# Designing a minibinder against a DUF2750 domain-containing protein

The binder covered a largely helical surface of a DUF2750 domain-containing protein from Pseudomonadota, where nonpolar side chains lay beside acidic ones. The starting design was a 67-residue minibinder with three helices.

Target sequence: MTSQSALSDNEEQNYELFLQQVQASGQVWGLHGKEGWALCESIEFEDTEVFPFWSQEDFAAAMCTEEWSIYEPKAISLEDFLTEWLPGIHEDDALVGPNWDTELTGLEIEPADLAKALAPDA

Starting binder sequence: RFPRGVYTREVAVEILEELLRVLGGLSNREAALRRFRERAESFSEEELRRFGERTLNFLEEVRRLAQ

Predicted structure:
């Protein structure tokens, strides 16, 4: 049963929600437009890009305003996320921003750490 | 067991299989491997090398962070 929770102002709660909902739904939402996928610069590390993703379509849709109005939500299967996206983000020495709010507040997570957090124990 | 420098389709499949084993359950692995084999039929040597290096590097990092 998938909860229709709202994002909060607590970055760690939003990250925990991302993990829970992505594991349950099997999909991740990015922002996609004609020029490609939305990304930001890290606030913690120089010369480092952060790729934001959301656990629900409506969370991603809320971001599509102002300078990001050129984007729309686009689903990525968890399979593709783990096998294509996270390895590619790792190759770029970039980070992931899970469930950032509309003020672009959120954690910046290493792709390998995120992959481990999403995987069940084997 | 994963040689560096030469990435055949068979080696690429083995690398992906190991990544999927480290990351998750068996049922997801079969479907993902089948889809990859279909995609990889059209891969050039350069695409195989890029995929293999990227995926192996990520696998090594995931393993390092696991414990």
């Amino acid at each position: 049963m998938t909860s229709q929770s709202a994002l909060s102002d607590n970055e760690e709660q939003n990250y925990e929600l991302f993990l829970q909902q992505v594991q349950a739904s099997g999909q991740v939402w990015g922002l996609h437009g004609k020029e490609g996928w939305a990304l930001c610069e890290s606030i913690e590390f120089e010369d480092t890009e952060v790729f934001p993703f959301w656990s629900q379509e409506d969370f991603a849709a809320a971001m599509c305003t102002e300078e990001w109005s050129i984007y729309e939500p686009k689903a990525i299967s968890l399979e593709d996320f783990l096998t294509e996206w996270l390895p590619g983000i790792h190759e770029d020495d970039a980070l992931v921003g899970p469930n950032w709010d509309t003020e672009l507040t959120g954690l910046e997570i290493e792709p390998a750490d995120l992959a481990k957090a999403l995987a069940p124990d084997a | 067991r994963f040689p560096r420098g030469v990435y055949t389709r068979e080696v690429a499949v083995e690398i992906l299989e190991e990544l999927l084993r480290v990351l998750g359950g068996l049922s997801n692995r079969e479907a993902a491997l089948r889809r990859f084999r279909e995609r990889a039929e059209s891969f050039s040597e350069e695409e195989l090398r890029r995929f293999g290096e990227r995926t192996l590097n990520f696998l090594e990092e995931v393993r390092r962070l696991a414990q």

The covered surface ran from target E79 to E91 and from target P111 to about P120. Every structure here was computed, and every binding outcome was inferred from those models without any measurement. Each mutant was made from, and compared with, the best design up to that point, called the parent sequence. Mutations always refer to the binder.

## Mutant 1: L19F+F58H

Variant L19F+F58H was predicted to behave as a severely compromised binder. Binder F58, in helix 3, had rested against target L86, P87, H90, P111, A112 and A115, while L19, in helix 1, only grazed target L82. The mutant could not be placed on the target with confidence. A smaller, more polar histidine probably suited that mostly nonpolar patch poorly, although the added bulk at position 19 may have contributed.

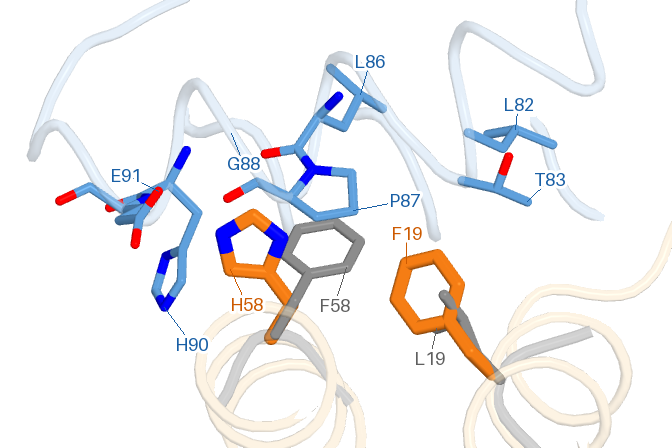
L19F+F58H is laid onto the earlier design's pose near target L82, L86, P87 and H90, with old side chains in gray, new ones in orange and target residues in blue. Throughout, dashed lines are the polar contacts of just the one model drawn; the discussion ignores those that don't recur across predictions.

## Mutant 2: R63E

With R63E, the binder was predicted to hold the target more firmly. Neither residue at this helix 3 position made a lasting contact with the target, so the interface did not explain the gain. One possibility is a better balance of charge within the arginine-rich binder. R63E entered the parent sequence.

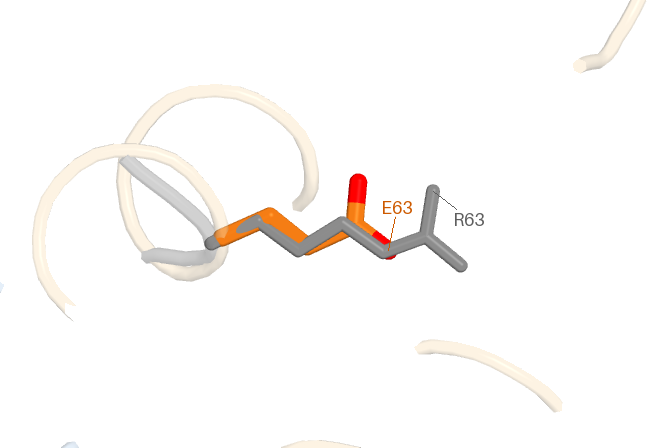
R63E is shown with no target residue close enough to be drawn.

## Mutant 3: L20P

The models suggested that the L20P variant bound the target far less strongly than the parent sequence. Binder L20 had leaned on target T83, and the mutant had no reliable binding pose. Proline lacks the amide hydrogen needed for helical hydrogen bonding, so it probably disrupted helix 1.

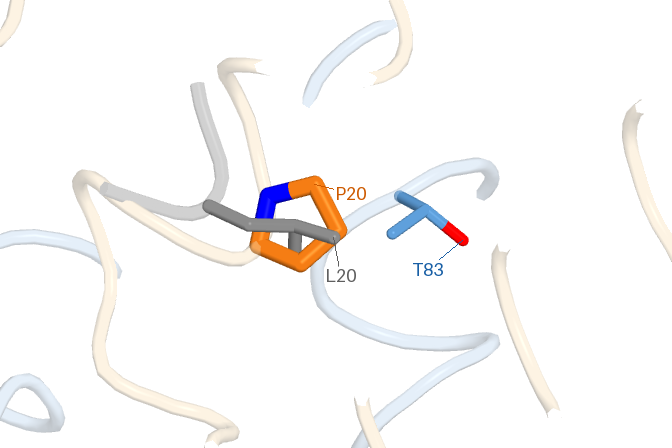
L20P is shown beside target T83.

## Mutant 4: R34E+L65V

In the R34E+L65V variant, the predicted interaction with the target was strengthened. Position 34, in helix 2, stayed clear of the target. Near the end of helix 3, L65 had touched target A112, D113 and K116, whereas valine kept A112 and formed a backbone hydrogen bond to K116. Binder L26 also gained contact with target L78. The smaller side chain may have seated the helix end better, but the two mutations could not be credited separately. Both were carried forward.

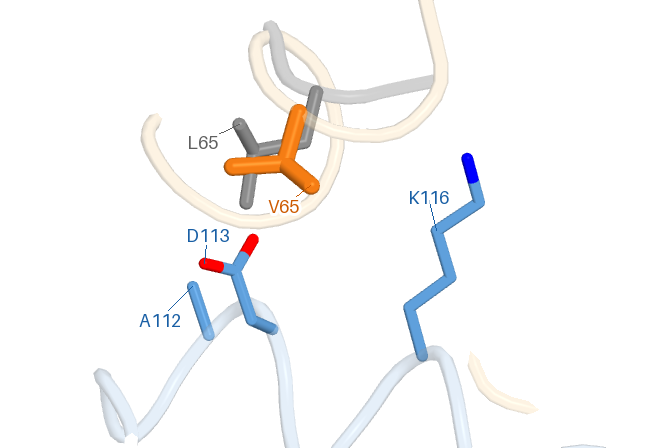
L65V is shown with target A112, D113 and K116.

## Mutant 5: R54Q+F58W

Variant R54Q+F58W behaved in the models as a binder roughly equivalent to the parent sequence. In helix 3, glutamine gave up the salt bridge from R54 to target E84 but still touched target P87 and E91. Tryptophan kept the contacts of F58 and added a hydrogen bond to the backbone of target L82. Other contacts shifted, and the bridge from binder R35 to target E79 was lost. Gains and losses may have cancelled, and neither mutation was kept.

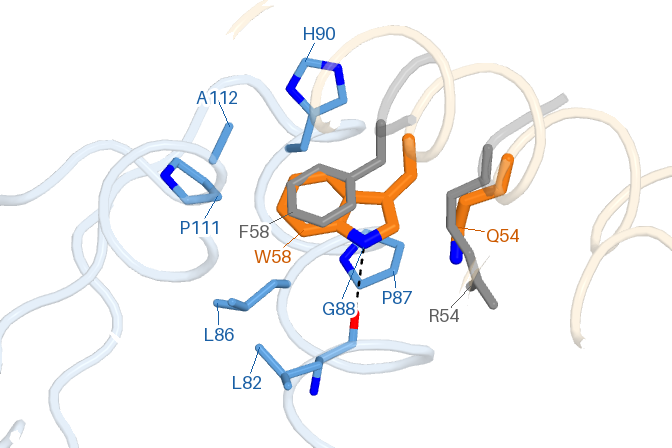
R54Q+F58W is shown with target residues including L82, L86, P87 and H90.

## Mutant 6: G24F+R39K

With G24F+R39K, the binder was expected to hold the target less firmly. Lysine preserved the salt bridge from position 39, in helix 2, to target E84. Loop residue G24 had only brushed target P120, whereas phenylalanine reached target L82, and nearby binder L26 lost its contacts with target L78, E79 and L82. Replacing a flexible glycine may have reshaped the loop, though a cost from lysine could not be excluded. The pair was discarded.

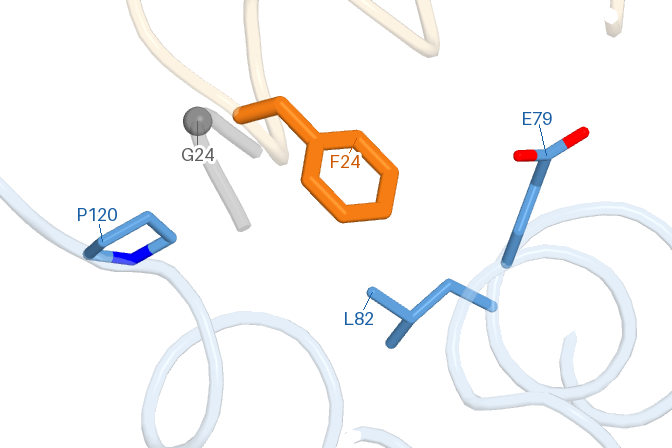
G24F is shown with target E79, L82 and P120.

## Mutant 7: T55V

The T55V variant appeared, by computation, to bind less strongly than the parent sequence. Binder T55, in helix 3, had no persistent target contact, and valine only skimmed target T83. Binder N28 gained contact with target E79, but the salt bridges from binder R35 to target E79 and from binder R54 to target E84 disappeared. Exchanging a hydroxyl for a methyl may have shifted the helices enough to disturb those pairs. Threonine stayed.

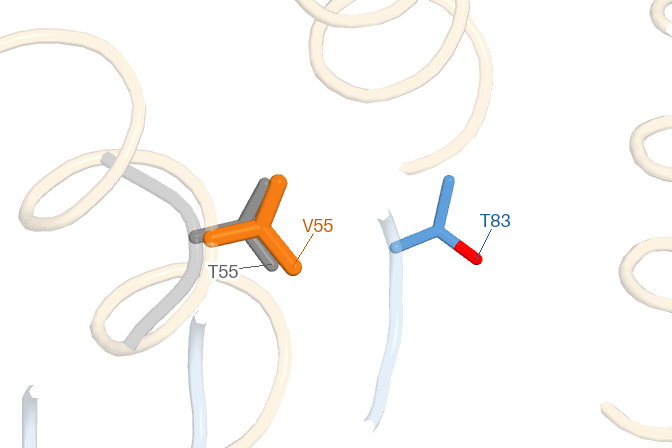
T55V is shown beside target T83.

## Mutant 8: L20Y+A32S

In the L20Y+A32S variant, the modelled interaction was essentially preserved. Tyrosine kept the contact of L20 with target T83 and extended to target E79, which serine, in helix 2, touched as alanine had. Binder L19 also reached target T83, while binder L26 and R35 lost their hold on target E79. This edge of the interface apparently traded contacts without net benefit, and the parent sequence was unchanged.

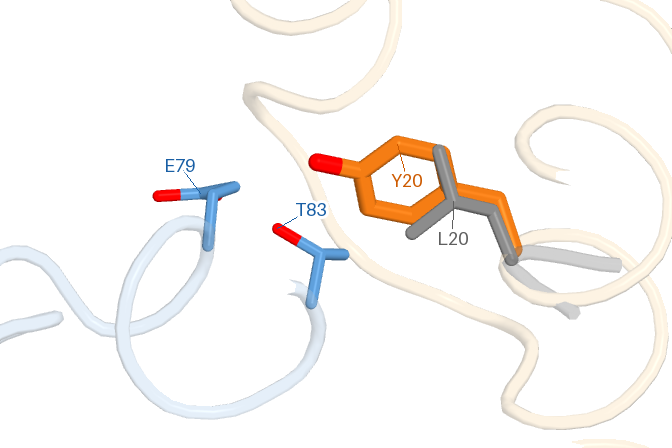
L20Y is shown with target E79 and T83.

## Mutant 9: R35Y+V65E

Variant R35Y+V65E was computed to be a badly compromised binder. Tyrosine, in helix 2, lost the salt bridge from R35 to target E79 and found no replacement. Glutamate at position 65 formed a salt bridge with target K116, but gave up valine's packing on target A112 and put a negative charge near target D113. That repulsion and the lost contacts plausibly outweighed the new bridge. Neither mutation was retained.

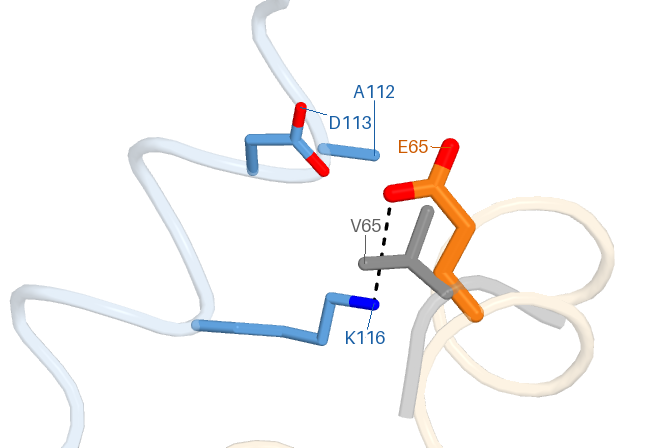
V65E is shown with target A112, D113 and K116.

## Mutant 10: L26Y+R54N

With L26Y+R54N, the modelled binder held the target less firmly. In the loop, tyrosine touched target L78, E79 and L82 just as leucine had. Asparagine at position 54 kept only target E91, losing the bridge to target E84 and the packing on target P87 and G88. The contacts pointed to the short, neutral asparagine as the likelier cause, and the pair was dropped.

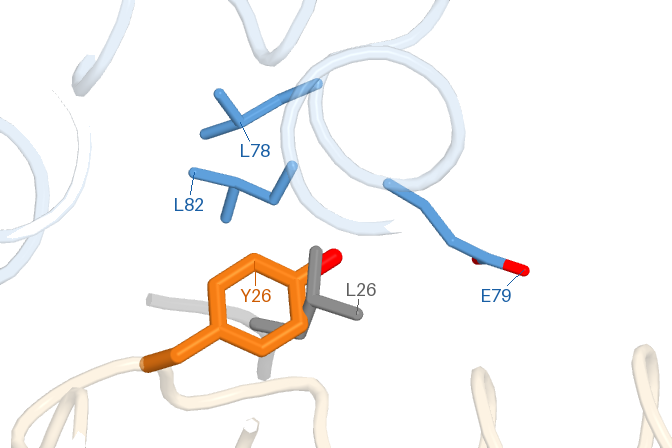
L26Y is shown with target L78, E79 and L82.

## Mutant 11: P3N+L26N

The predictions indicated that the P3N+L26N variant bound more strongly than the parent sequence. Position 3, in the N-terminal loop, had no regular target contact before or after, and N26 gave up leucine's contacts with target L78, E79 and L82. That packing was evidently dispensable here, but the contacts offered no reason for the gain. Both mutations joined the parent sequence.

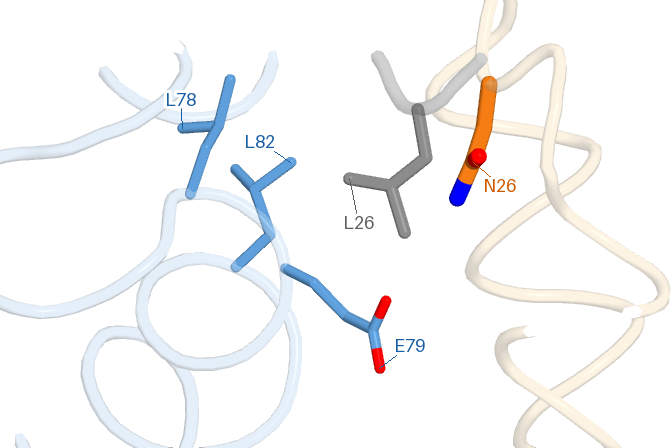
L26N is shown with target L78, E79 and L82.

## Mutant 12: R35D+R54K

In the R35D+R54K variant, the predicted interaction was weakened. Aspartate could not replace the bridge from R35 to target E79. Lysine at position 54 still lay against target P87 and E91, but no longer paired with target E84. Losing these links to the target's acidic stretch was a plausible cause, and both arginines stayed.

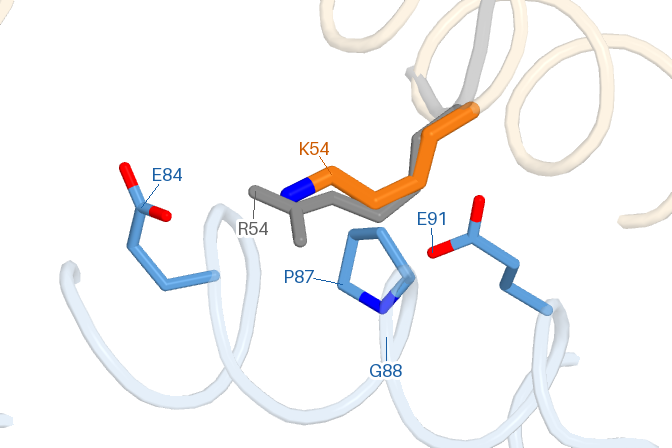
R54K is shown with target E84, P87, G88 and E91.

## Mutant 13: E61N

Variant E61N was predicted to act as a greatly compromised binder. Like glutamate, asparagine at this helix 3 position touched target H90 and A112, and binder V65 even gained contact with target K116. The contacts therefore did not account for the loss. Glutamate's charge may have mattered beside the histidine, or asparagine may have supported the helix less well. E61 was retained.

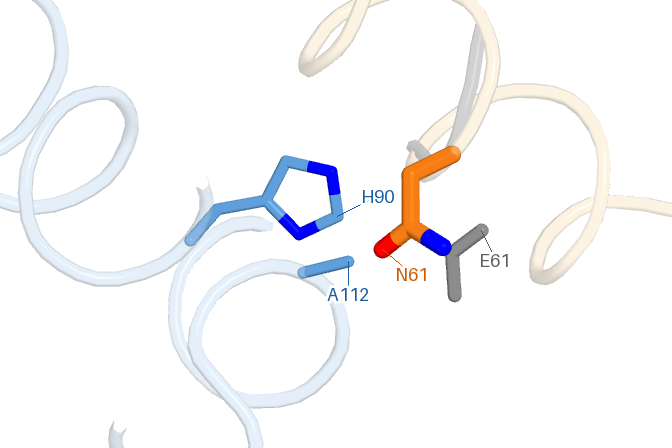
E61N is shown with target H90 and A112.

## Mutant 14: N57D+E61L

With N57D+E61L, the binder's computed hold on the target was less firm. In helix 3, aspartate lost the faint contact of N57 with target H90, while leucine still touched target H90 and A112. Binder R54 gained a bridge to target E91, and binder R35 lost its bridge to target E79. Together with E61N, this suggested that position 61 needed more than packing alone, though N57D clouded the comparison. Neither mutation was kept.

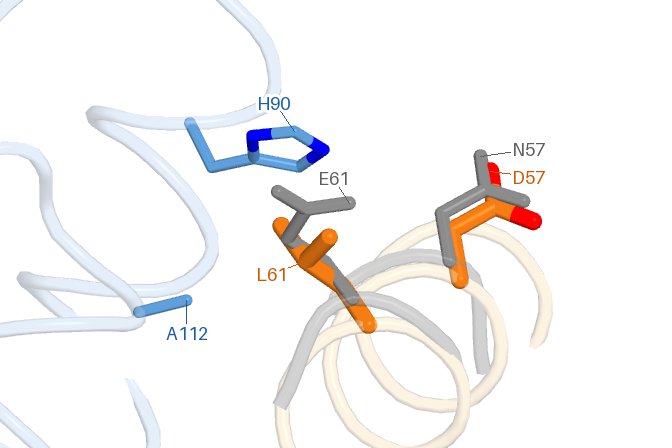
N57D+E61L is shown with target H90 and A112.

## Mutant 15: N3P

The N3P variant seemed, in the models, to bind less strongly than the parent sequence. It restored the original proline while leaving N26 in place, and so isolated a benefit from asparagine at position 3. Neither residue engaged the target steadily, so the effect presumably arose through the binder's own conformation. N3 stayed.

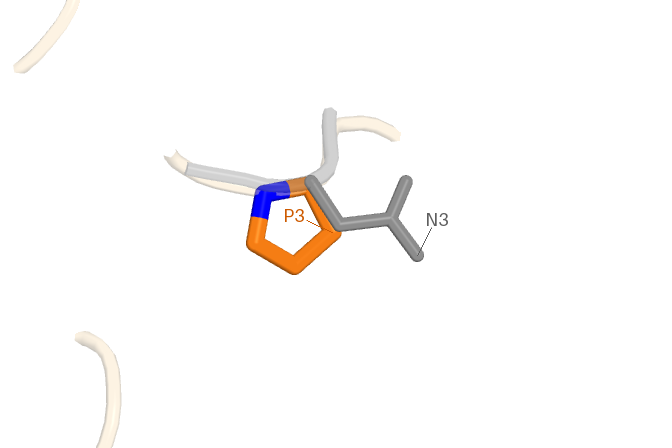
N3P is shown with no target residue near enough to be drawn.

## Mutant 16: L20F+F58Y

In the L20F+F58Y variant, the computed interaction was greatly weakened. Phenylalanine at position 20 packed against target T83, which leucine by then only grazed. Tyrosine at position 58 kept most of the contacts of F58 but lost target A115. Because an aromatic residue at position 20 had been tolerated in mutant 8, suspicion fell on burying the Y58 hydroxyl in a mostly nonpolar patch. Neither mutation was tested alone, and both were discarded.

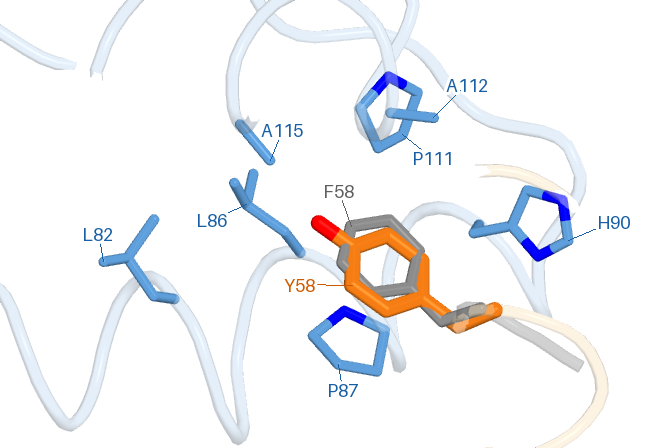
F58Y is shown with target residues including L86, P87, H90 and A115.

## Mutant 17: F43M+A66S

Variant F43M+A66S was modelled as a binder about equivalent to the parent sequence. Loop position 43 remained away from the target. At the end of helix 3, serine firmed up alanine's slight contact with target K116, and binder V65 regained its backbone hydrogen bond to that lysine. These peripheral contacts apparently added little, and the pair was not adopted.

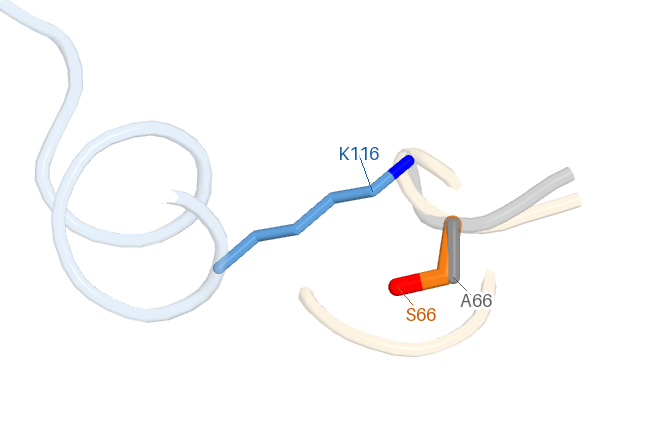
A66S is shown beside target K116.

## Mutant 18: F51V+R54A

With F51V+R54A, the binder was predicted to hold the target far less firmly. In helix 3, valine lost the glancing contact of F51 with target E84, and alanine lost both the bridge to target E84 and the packing on target P87. Helix 2 also shifted its contacts, with binder R35 switching from target E79 to D80. Shrinking two large side chains probably removed support from the interface and perhaps from the binder's fold. The parent sequence stood.

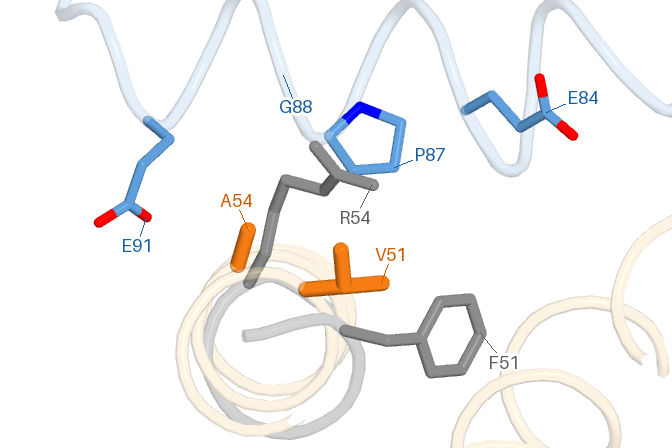
F51V+R54A is shown with target E84, P87, G88 and E91.

## Mutant 19: L23F+V65Q

The L23F+V65Q variant was expected to bind much less strongly than the parent sequence. Binder L23, in helix 1, had sat against target L82 and A115, whereas phenylalanine left L82 and lay against target A115, K116 and A119. Glutamine made a backbone hydrogen bond to target K116 but lost valine's packing on target A112, and binder R35 again moved to target D80. Either larger side chain may have spoiled the close nonpolar fit, and neither was kept.

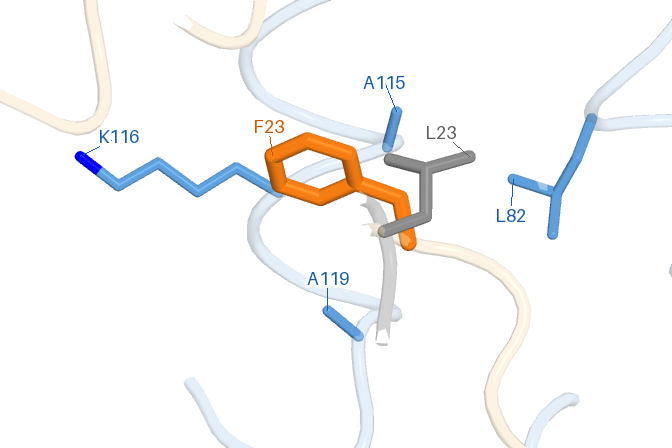
L23F is shown with target L82, A115, K116 and A119.

## The final design

The best design overall was mutant 11, which carried P3N+L26N+R34E+R63E+L65V. It was predicted to bind far better than the starting design, with a confidently modelled interface.

Final binder sequence: RFNRGVYTREVAVEILEELLRVLGGNSNREAALERFRERAESFSEEELRRFGERTLNFLEEVERVAQ

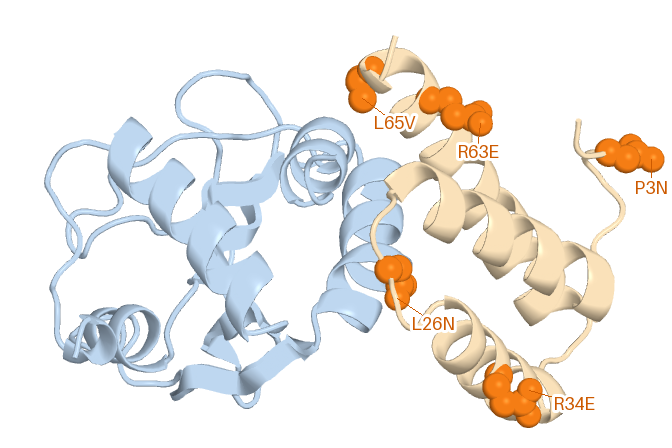
The whole final complex is shown with the target in pale blue, the binder in pale orange and the side chains that differ from the start as orange spheres.

## What this target wants from a binder

The predictions favored a large aromatic side chain at binder position 58, against target L86, P87, H90, P111, A112 and A115. Phenylalanine served, and tryptophan was tolerated in one pairing. Around it lay compact nonpolar binder residues: L16 on target T83, L23 on target L82 and A115, and V62 and V65 on target A112. Glutamate was preferred at binder position 61, beside target H90.

The models also favored long, positive side chains facing the target's glutamates. Binder R35 paired with target E79, binder R39 and R54 with target E84, and binder R50 with target E91, although the bridges from R35 and R54 could sometimes be traded for other contacts. Binder N3 and E63 helped without steady target contact, and T55 was preferred to valine.

The predictions argued against proline within helix 1. With less certainty, because these mutations came in pairs, they also disfavored histidine or tyrosine at binder position 58, short side chains at 54, loss of arginine at 35, phenylalanine at 23 or 24, and long polar residues at 65, especially an acid near target D113.